# Fitting a minibinder to a Methylobacterium protein

How can a helical binder grip a surface built largely from short side chains? This site on a Halobacterial output domain-containing protein from Methylobacterium offers threonine, alanine, valine and isoleucine across strands and adjoining helices, with glutamates nearby. A partner must cover nonpolar surface without leaving polar groups buried and unpaired.

Target sequence: MSYTVEITIAEPASTDEEVETRMYQLPDPYETVASASEAAAVHIASLNLKPAAVIYSVFDREGFTVASSVEELAEAG

Starting 70-residue minibinder: SSKERAARFRRLLEIVRDLYEKLKDRSEEIAALSERIREFERIAEEEGEEEIEEADVELNSIFAFLLENA

A model of the two together, with the target as the first chain:
Amino acid sequence: MSYTVEITIAEPASTDEEVETRMYQLPDPYETVASASEAAAVHIASLNLKPAAVIYSVFDREGFTVASSVEELAEAG
Amino acid sequence: SSKERAARFRRLLEIVRDLYEKLKDRSEEIAALSERIREFERIAEEEGEEEIEEADVELNSIFAFLLENA
């Protein structure tokens, strides 16, 4: 099984009040959803951003989302 | 490129739809976005790259709004 991690960040534009979105994938695939989610959390912690500025998504090989920090937001609510 | 921006628009829209579905029951302000999100989905399916680029500005703002209100 091969899972990939995508990081999506809401950033303010530099001199504008508009929002820009940064979206990129971590370079390594992961063997389990749990390891992918852990790697995403470690990466996000390294960014030193507010928790409400970033989410992660975990995709399977077919591109379907199999885990996301969006689920954590729903549970925390 | 505009093709890359269109692909990013569609991926961001998927995230926004998921956030909306998870959060809509917690806030009437969020629930009220349903029509706007449907319009983005129509744009992603039916319109060209120029219309997608124009819609992208609002989509980014809605994404930030959903994160802040989660």

All structures and binding outcomes here were computed, and none was measured in an experiment. Residues belong to the binder unless labelled as the target's.

## I15V, F63L and E68I

In the starting design, I15 on helix 1 rested against target T8 and I55. On helix 3, F63 covered target T8, A10 and T21, while E68 grazed target A52. The probable effect of these mutations on binding was a severe impairment.

The mutant could not be placed reliably on the target. Shrinking I15 and F63 may have left the interface underfilled, although no mutation was tested alone. The starting design remained the running best.

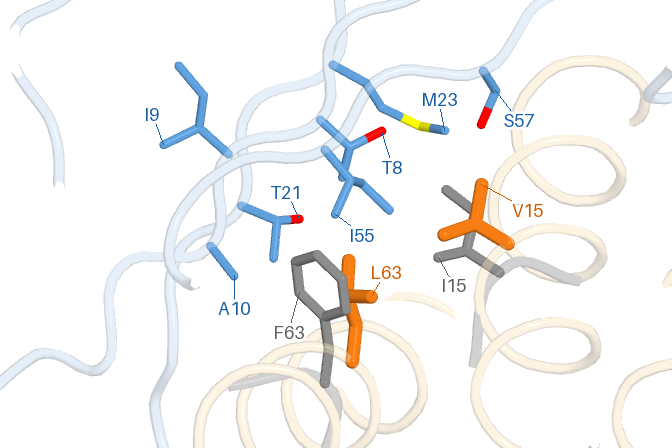
I15V and F63L near target T8, A10, T21 and I55, with old side chains gray, new ones orange and target residues blue. These views use one predicted model apiece and draw its polar contacts as dashes; only those that persist from model to model count as bonds in the text.

## R26N

R26 on helix 1 brushed L73, A74, A76 and G77 in the target's terminal loop. Computed against the running best, R26N came out about flat for binding.

Asparagine made no lasting contact, suggesting that the arginine's glancing contacts had contributed little. The mutation was not kept.

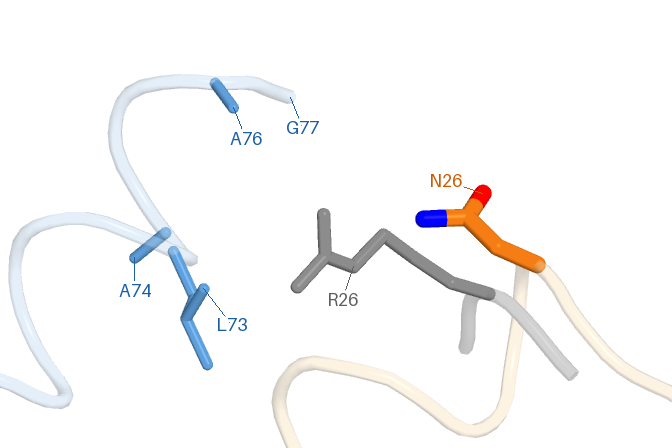
R26N beside target L73, A74, A76 and G77.

## R8Q, R11M and L19Y

Along helix 1, R8 hydrogen-bonded to the backbone of target T21, R11 formed a salt bridge with target E6 and leaned on target M23, and L19 met target V70. With these mutations, the binder was predicted to bind far less avidly.

No dependable binding arrangement emerged, and the set was discarded. Methionine cannot form a salt bridge, glutamine has less reach than arginine, and tyrosine needs more room than leucine; any of these could have mattered.

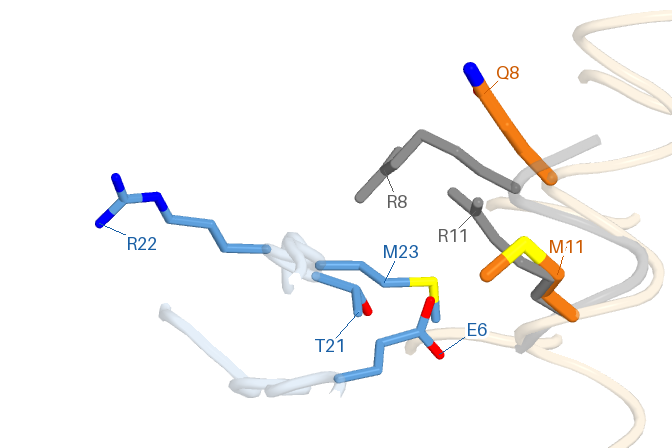
R11M and R8Q, laid onto the earlier design's pose, near target E6, T21, R22 and M23.

## E50R, N60S and S61R

On helix 3, N60 touched target V19 and hydrogen-bonded to target T21, whereas E50 and S61 had no regular target partner. Predicted binding went up, and this mutant became the running best.

S60 preserved the asparagine's contacts with a smaller side chain. R61 skimmed target E17, E18 and V19, and R50 stayed off the interface. An easier fit at position 60 or added positive charge near an acidic target could explain the gain, but their shares could not be separated.

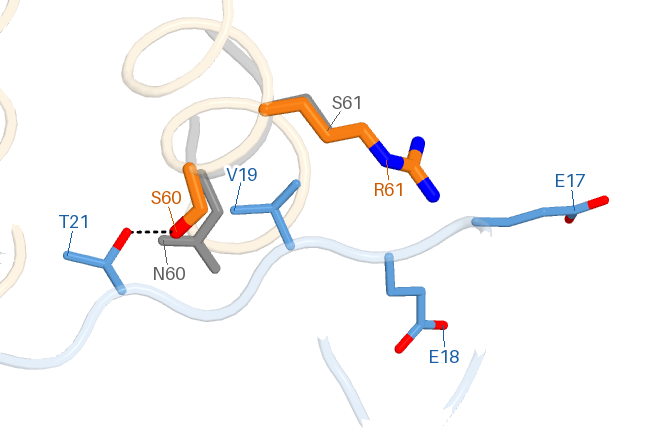
N60S and S61R beside target E17, E18, V19 and T21.

## R8E, R61V and F63H

R8 held the backbone of target T21, R61 made only light contact, and F63 now covered target I55 as well as T8, A10 and T21. The mutant's modelled affinity was far lower than that of the running best, which stood.

Its position on the target was uncertain. Plausibly, glutamate could not replace arginine as a hydrogen-bond donor, or histidine was too polar for the phenylalanine's patch.

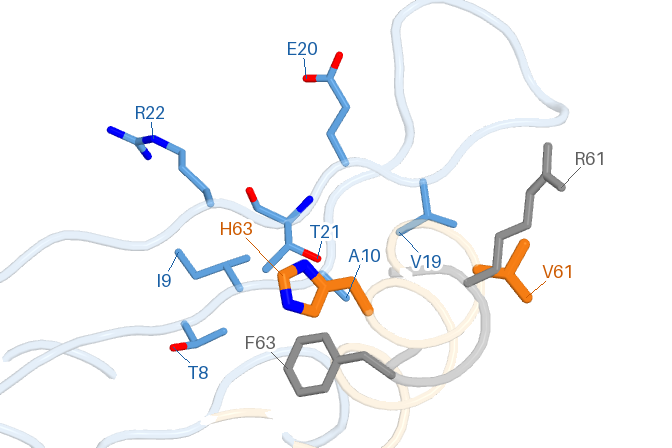
F63H and R61V, overlaid on the earlier pose, near target T8, A10, V19 and T21.

## L12D

L12 on helix 1 lay against target T21. The probable result of L12D was a large loss of binding, so leucine stayed.

This mutation alone was enough to leave no convincing complex. Burying a carboxylate means stripping away tightly held water, a cost that this patch probably could not repay.

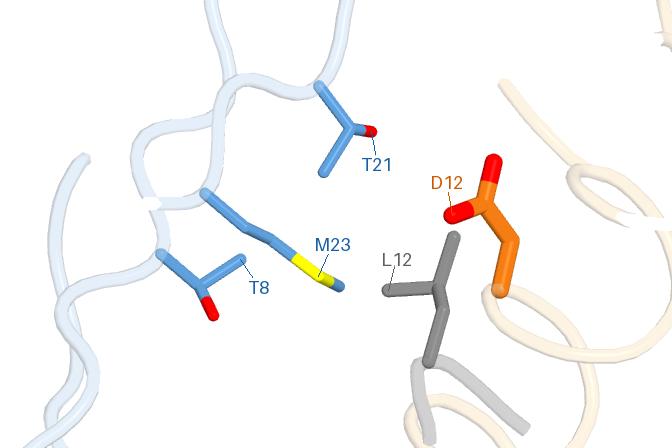
L12D near target T8, T21 and M23.

## R11E, L19K and F63Y

R11 paired with target E6 and lay along target M23 and F59. L19 met target V70, and F63 spanned the target's strands. Against the running best, the computed outcome was strongly negative for binding.

The mutant had no trustworthy placement and was dropped. E11 may have repelled target E6, while the lysine charge and tyrosine hydroxyl may have disturbed nonpolar contacts.

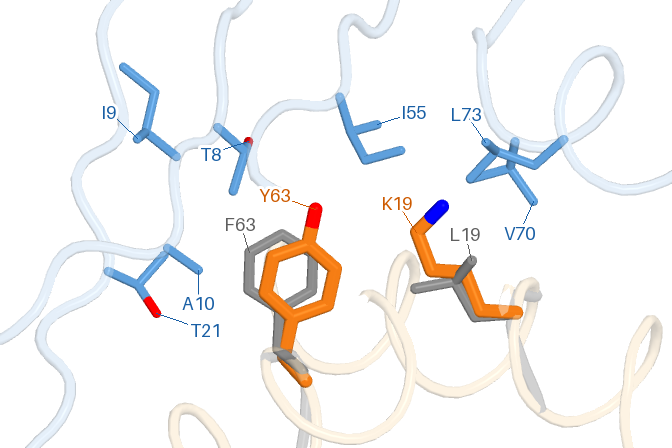
F63Y and L19K, superimposed on the earlier pose, near target T8, A10, T21, I55 and V70.

## S60T

S60 touched target V19 and hydrogen-bonded to target T21. With S60T, the binder was expected to bind less avidly, and serine was retained.

Threonine kept those contacts and reached target E20, and R61 gained a salt bridge to target E18. However, F63 lost its contact with target T21. The extra methyl group may have disturbed packing that was worth more than the new interactions.

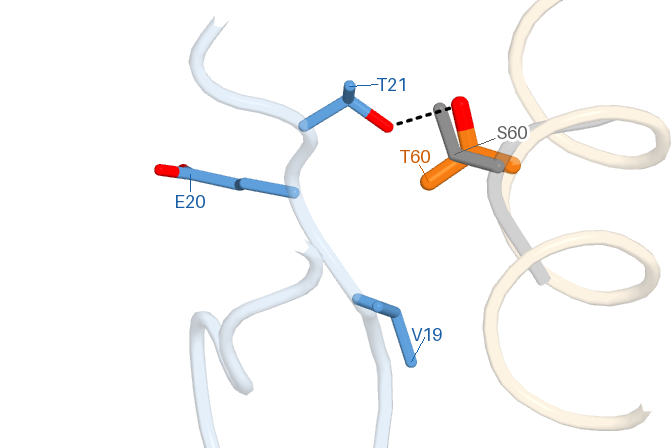
S60T beside target V19, E20 and T21.

## E14L, S60T and L67V

E14 on helix 1 grazed target T65. On helix 3, S60 engaged target V19 and T21, and L67 nestled against target A52, A53 and I55. Predicted binding went down, leaving the running best unchanged.

L14 found no stable partner, T60 again added target E20, and V67 touched target A53 and L73. F63 traded target T21 for target A53, R8 lost its hydrogen bond, and A64 left target V19. S60T had already been unfavorable alone, so the roles of the other mutations remained unclear.

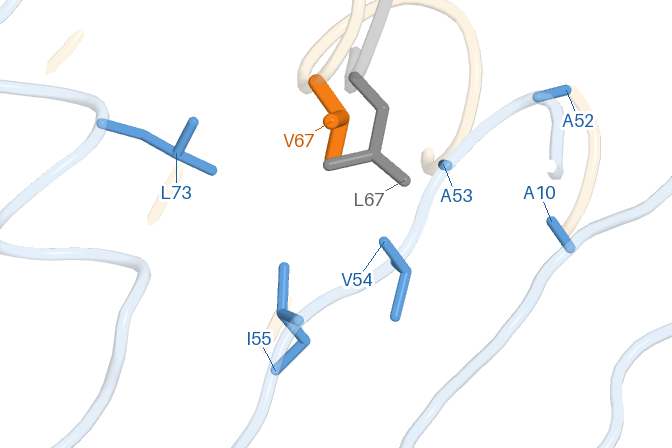
L67V among target A52, A53, I55 and L73.

## L12N, F63I and A64N

L12 and F63 both met target T21, with F63 also covering target T8, A10 and I55. Neighboring A64 sat against target V19. This mutant's predicted affinity fell far below that of the running best.

No clear binding mode was found, and nothing was carried forward. Polar amides at packing positions, the loss of the aromatic ring, or both probably undermined the interface.

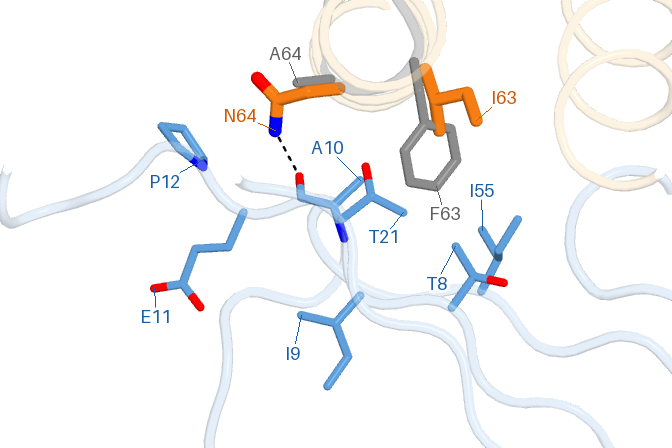
F63I and A64N near target T8, A10, P12, T21 and I55.

## D18G

D18 on helix 1 only just reached target V70. The modelled verdict on D18G was a probable improvement, and it joined the running best.

G18 likewise made only faint contact with target V70. Elsewhere, E14 gained a hydrogen bond to target T65, and S60 stopped pressing on target V19. Glycine usually costs helix stability, but removing a charge beside a nonpolar residue may have let this helix settle more favorably.

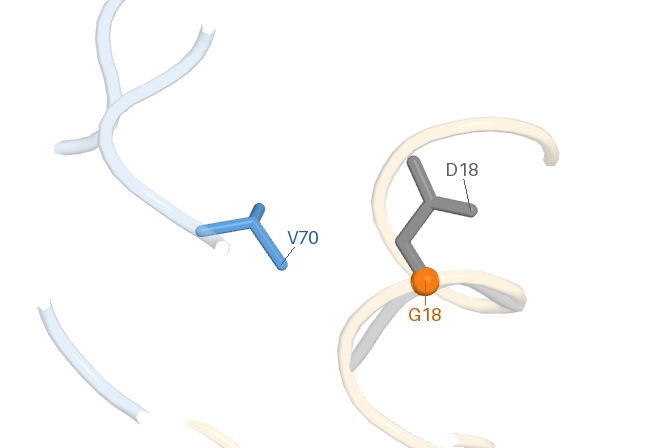
D18G beside target V70.

## R5Q, D25G and R26K

On helix 1, R5 and D25 had no consistent target contact, and R26 brushed target A74. The computed outcome against the running best was positive for binding, and all three mutations were carried forward.

K26 now rested on target A76, G25 skimmed target A76 and G77, and Q5 remained free. A closer fit to the target's terminal loop was a plausible cause, though no single mutation could be credited.

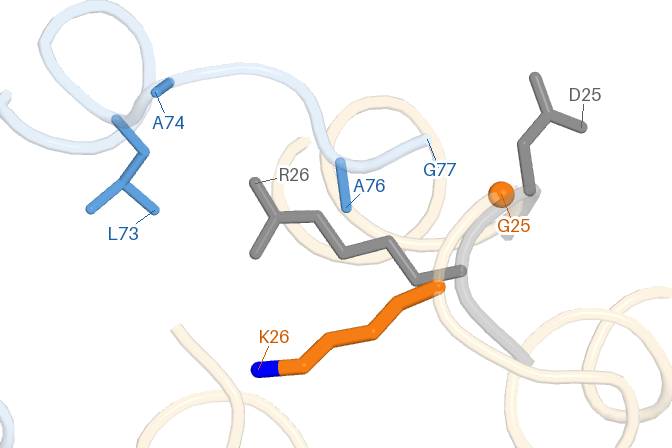
R26K and D25G near target L73, A74, A76 and G77.

## R8I, G25Y and A70W

R8 bonded to the backbone of target T21, G25 bordered target A76 and G77, and the terminal A70 touched target L73. With these mutations, the binder was predicted to hold the target much more weakly.

The complex could not be modelled with confidence, and the set was rejected. Isoleucine's side chain cannot hydrogen-bond, and the bulky aromatic rings may have crowded the target's loop.

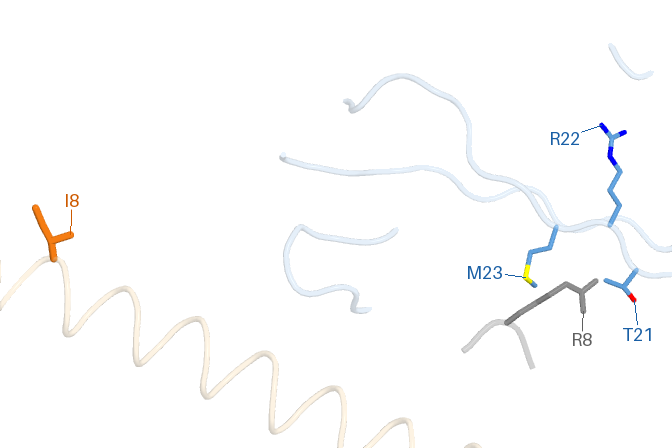
R8I, laid onto the earlier pose, near target T21, R22 and M23.

## R10K, E21D and I62A

R10 and E21 on helix 1 and I62 on helix 3 had no persistent contact with the target. Predicted binding stayed roughly put.

The replacements did not engage the target either, which probably explained the indifference. They were not adopted.

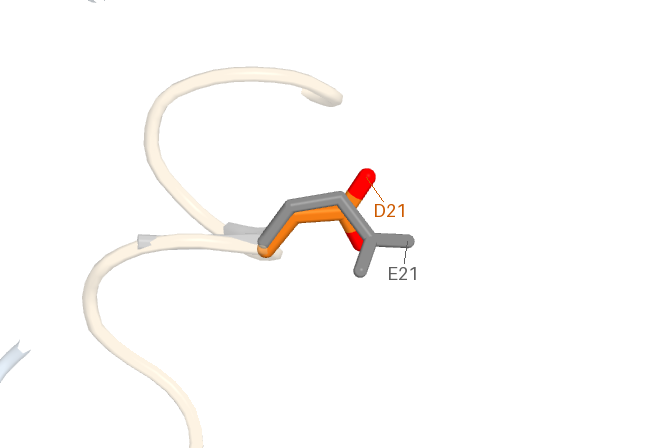
E21D, with no target residue close enough to be drawn.

## R11N, R61K and A64I

R11 formed its salt bridge with target E6 while lying along target M23 and F59. R61 grazed target E18 and V19, and A64 sat against that same valine. The mutant's computed affinity was lower than that of the running best, which was retained.

N11 touched and hydrogen-bonded to target E6 but gave up the salt bridge and the contacts with target M23 and F59. K61 met target V19, and I64 covered target A10 and V19. The losses at position 11 may have outweighed this added packing.

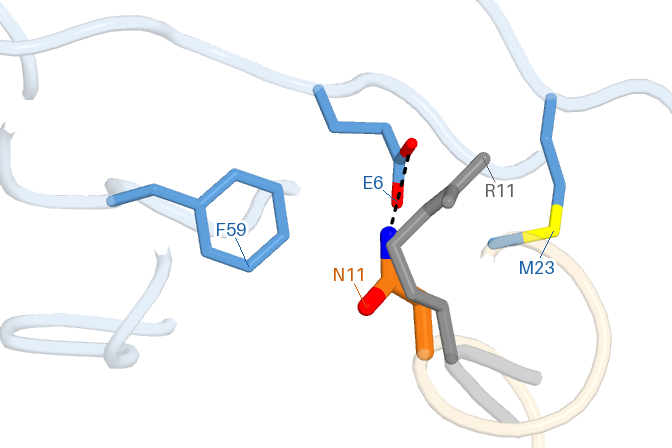
R11N near target E6, M23 and F59.

## R8Q, L12N and A70L

R8 and L12 both engaged target T21, and A70 rested on target L73. The probable effect on binding was a major impairment, and the mutant was set aside.

No reliable complex was obtained. A shorter donor at position 8 and a polar group at position 12 may have loosened the hold around target T21, although a cost from A70L could not be excluded.

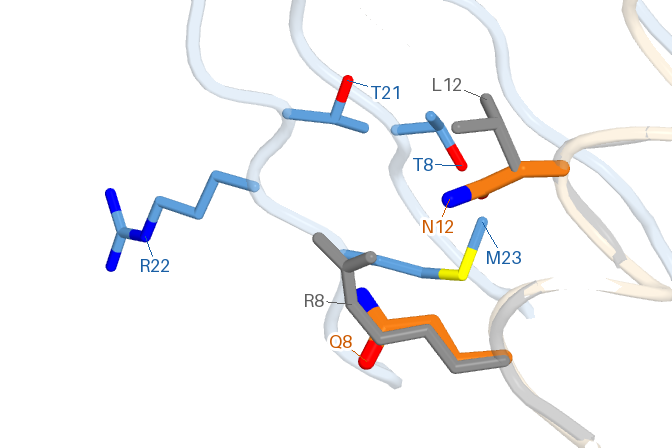
R8Q and L12N, overlaid on the earlier pose, near target T8, T21, R22 and M23.

## The overall best design

The best design carried R5Q, D18G, D25G, R26K, E50R, N60S and S61R. It was predicted to bind far better than the start, with a confidently modelled interface.

Final sequence: SSKEQAARFRRLLEIVRGLYEKLKGKSEEIAALSERIREFERIAEEEGEREIEEADVELSRIFAFLLENA

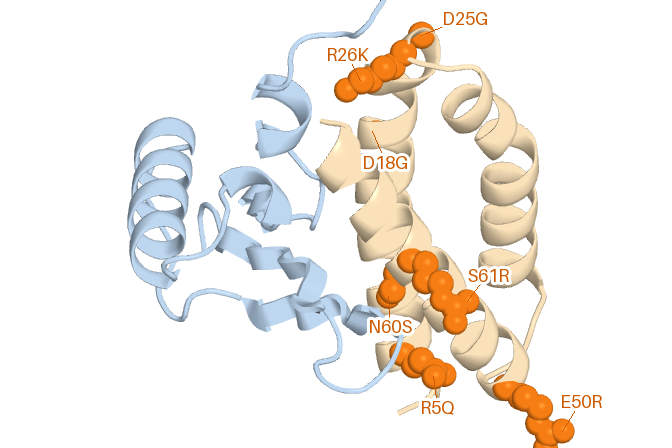
The whole final complex, with the target pale blue, the binder pale orange and side chains that differ from the start as orange spheres.

## What this target wants from a binder

The predictions favored a nonpolar center: L12 on target T21, I15 on target T8 and I55, F63 across target T8, A10, T21 and I55, and L67 on target A52, A53 and I55. Around it, L19, A64 and A70 met target V70, V19 and L73, respectively. Long, basic side chains suited the rim, where R8 reached the backbone of target T21, R11 paired with target E6, and K22 paired with target E71. E14 added a hydrogen bond to target T65.

Predicted gains came with small residues at the edges, namely glycine at 18 and 25 and a hydrogen-bonding serine at 60, along with K26 against target A76. Of these, only D18G was tested alone.

The predictions argued most directly against aspartate at 12 and threonine at 60. Every mutant that replaced R8, R11, L19 or F63 also fared worse, though always alongside other mutations. Overall, they favored preserving those anchors, keeping polar groups out of the nonpolar center, and refining the fit at its margins.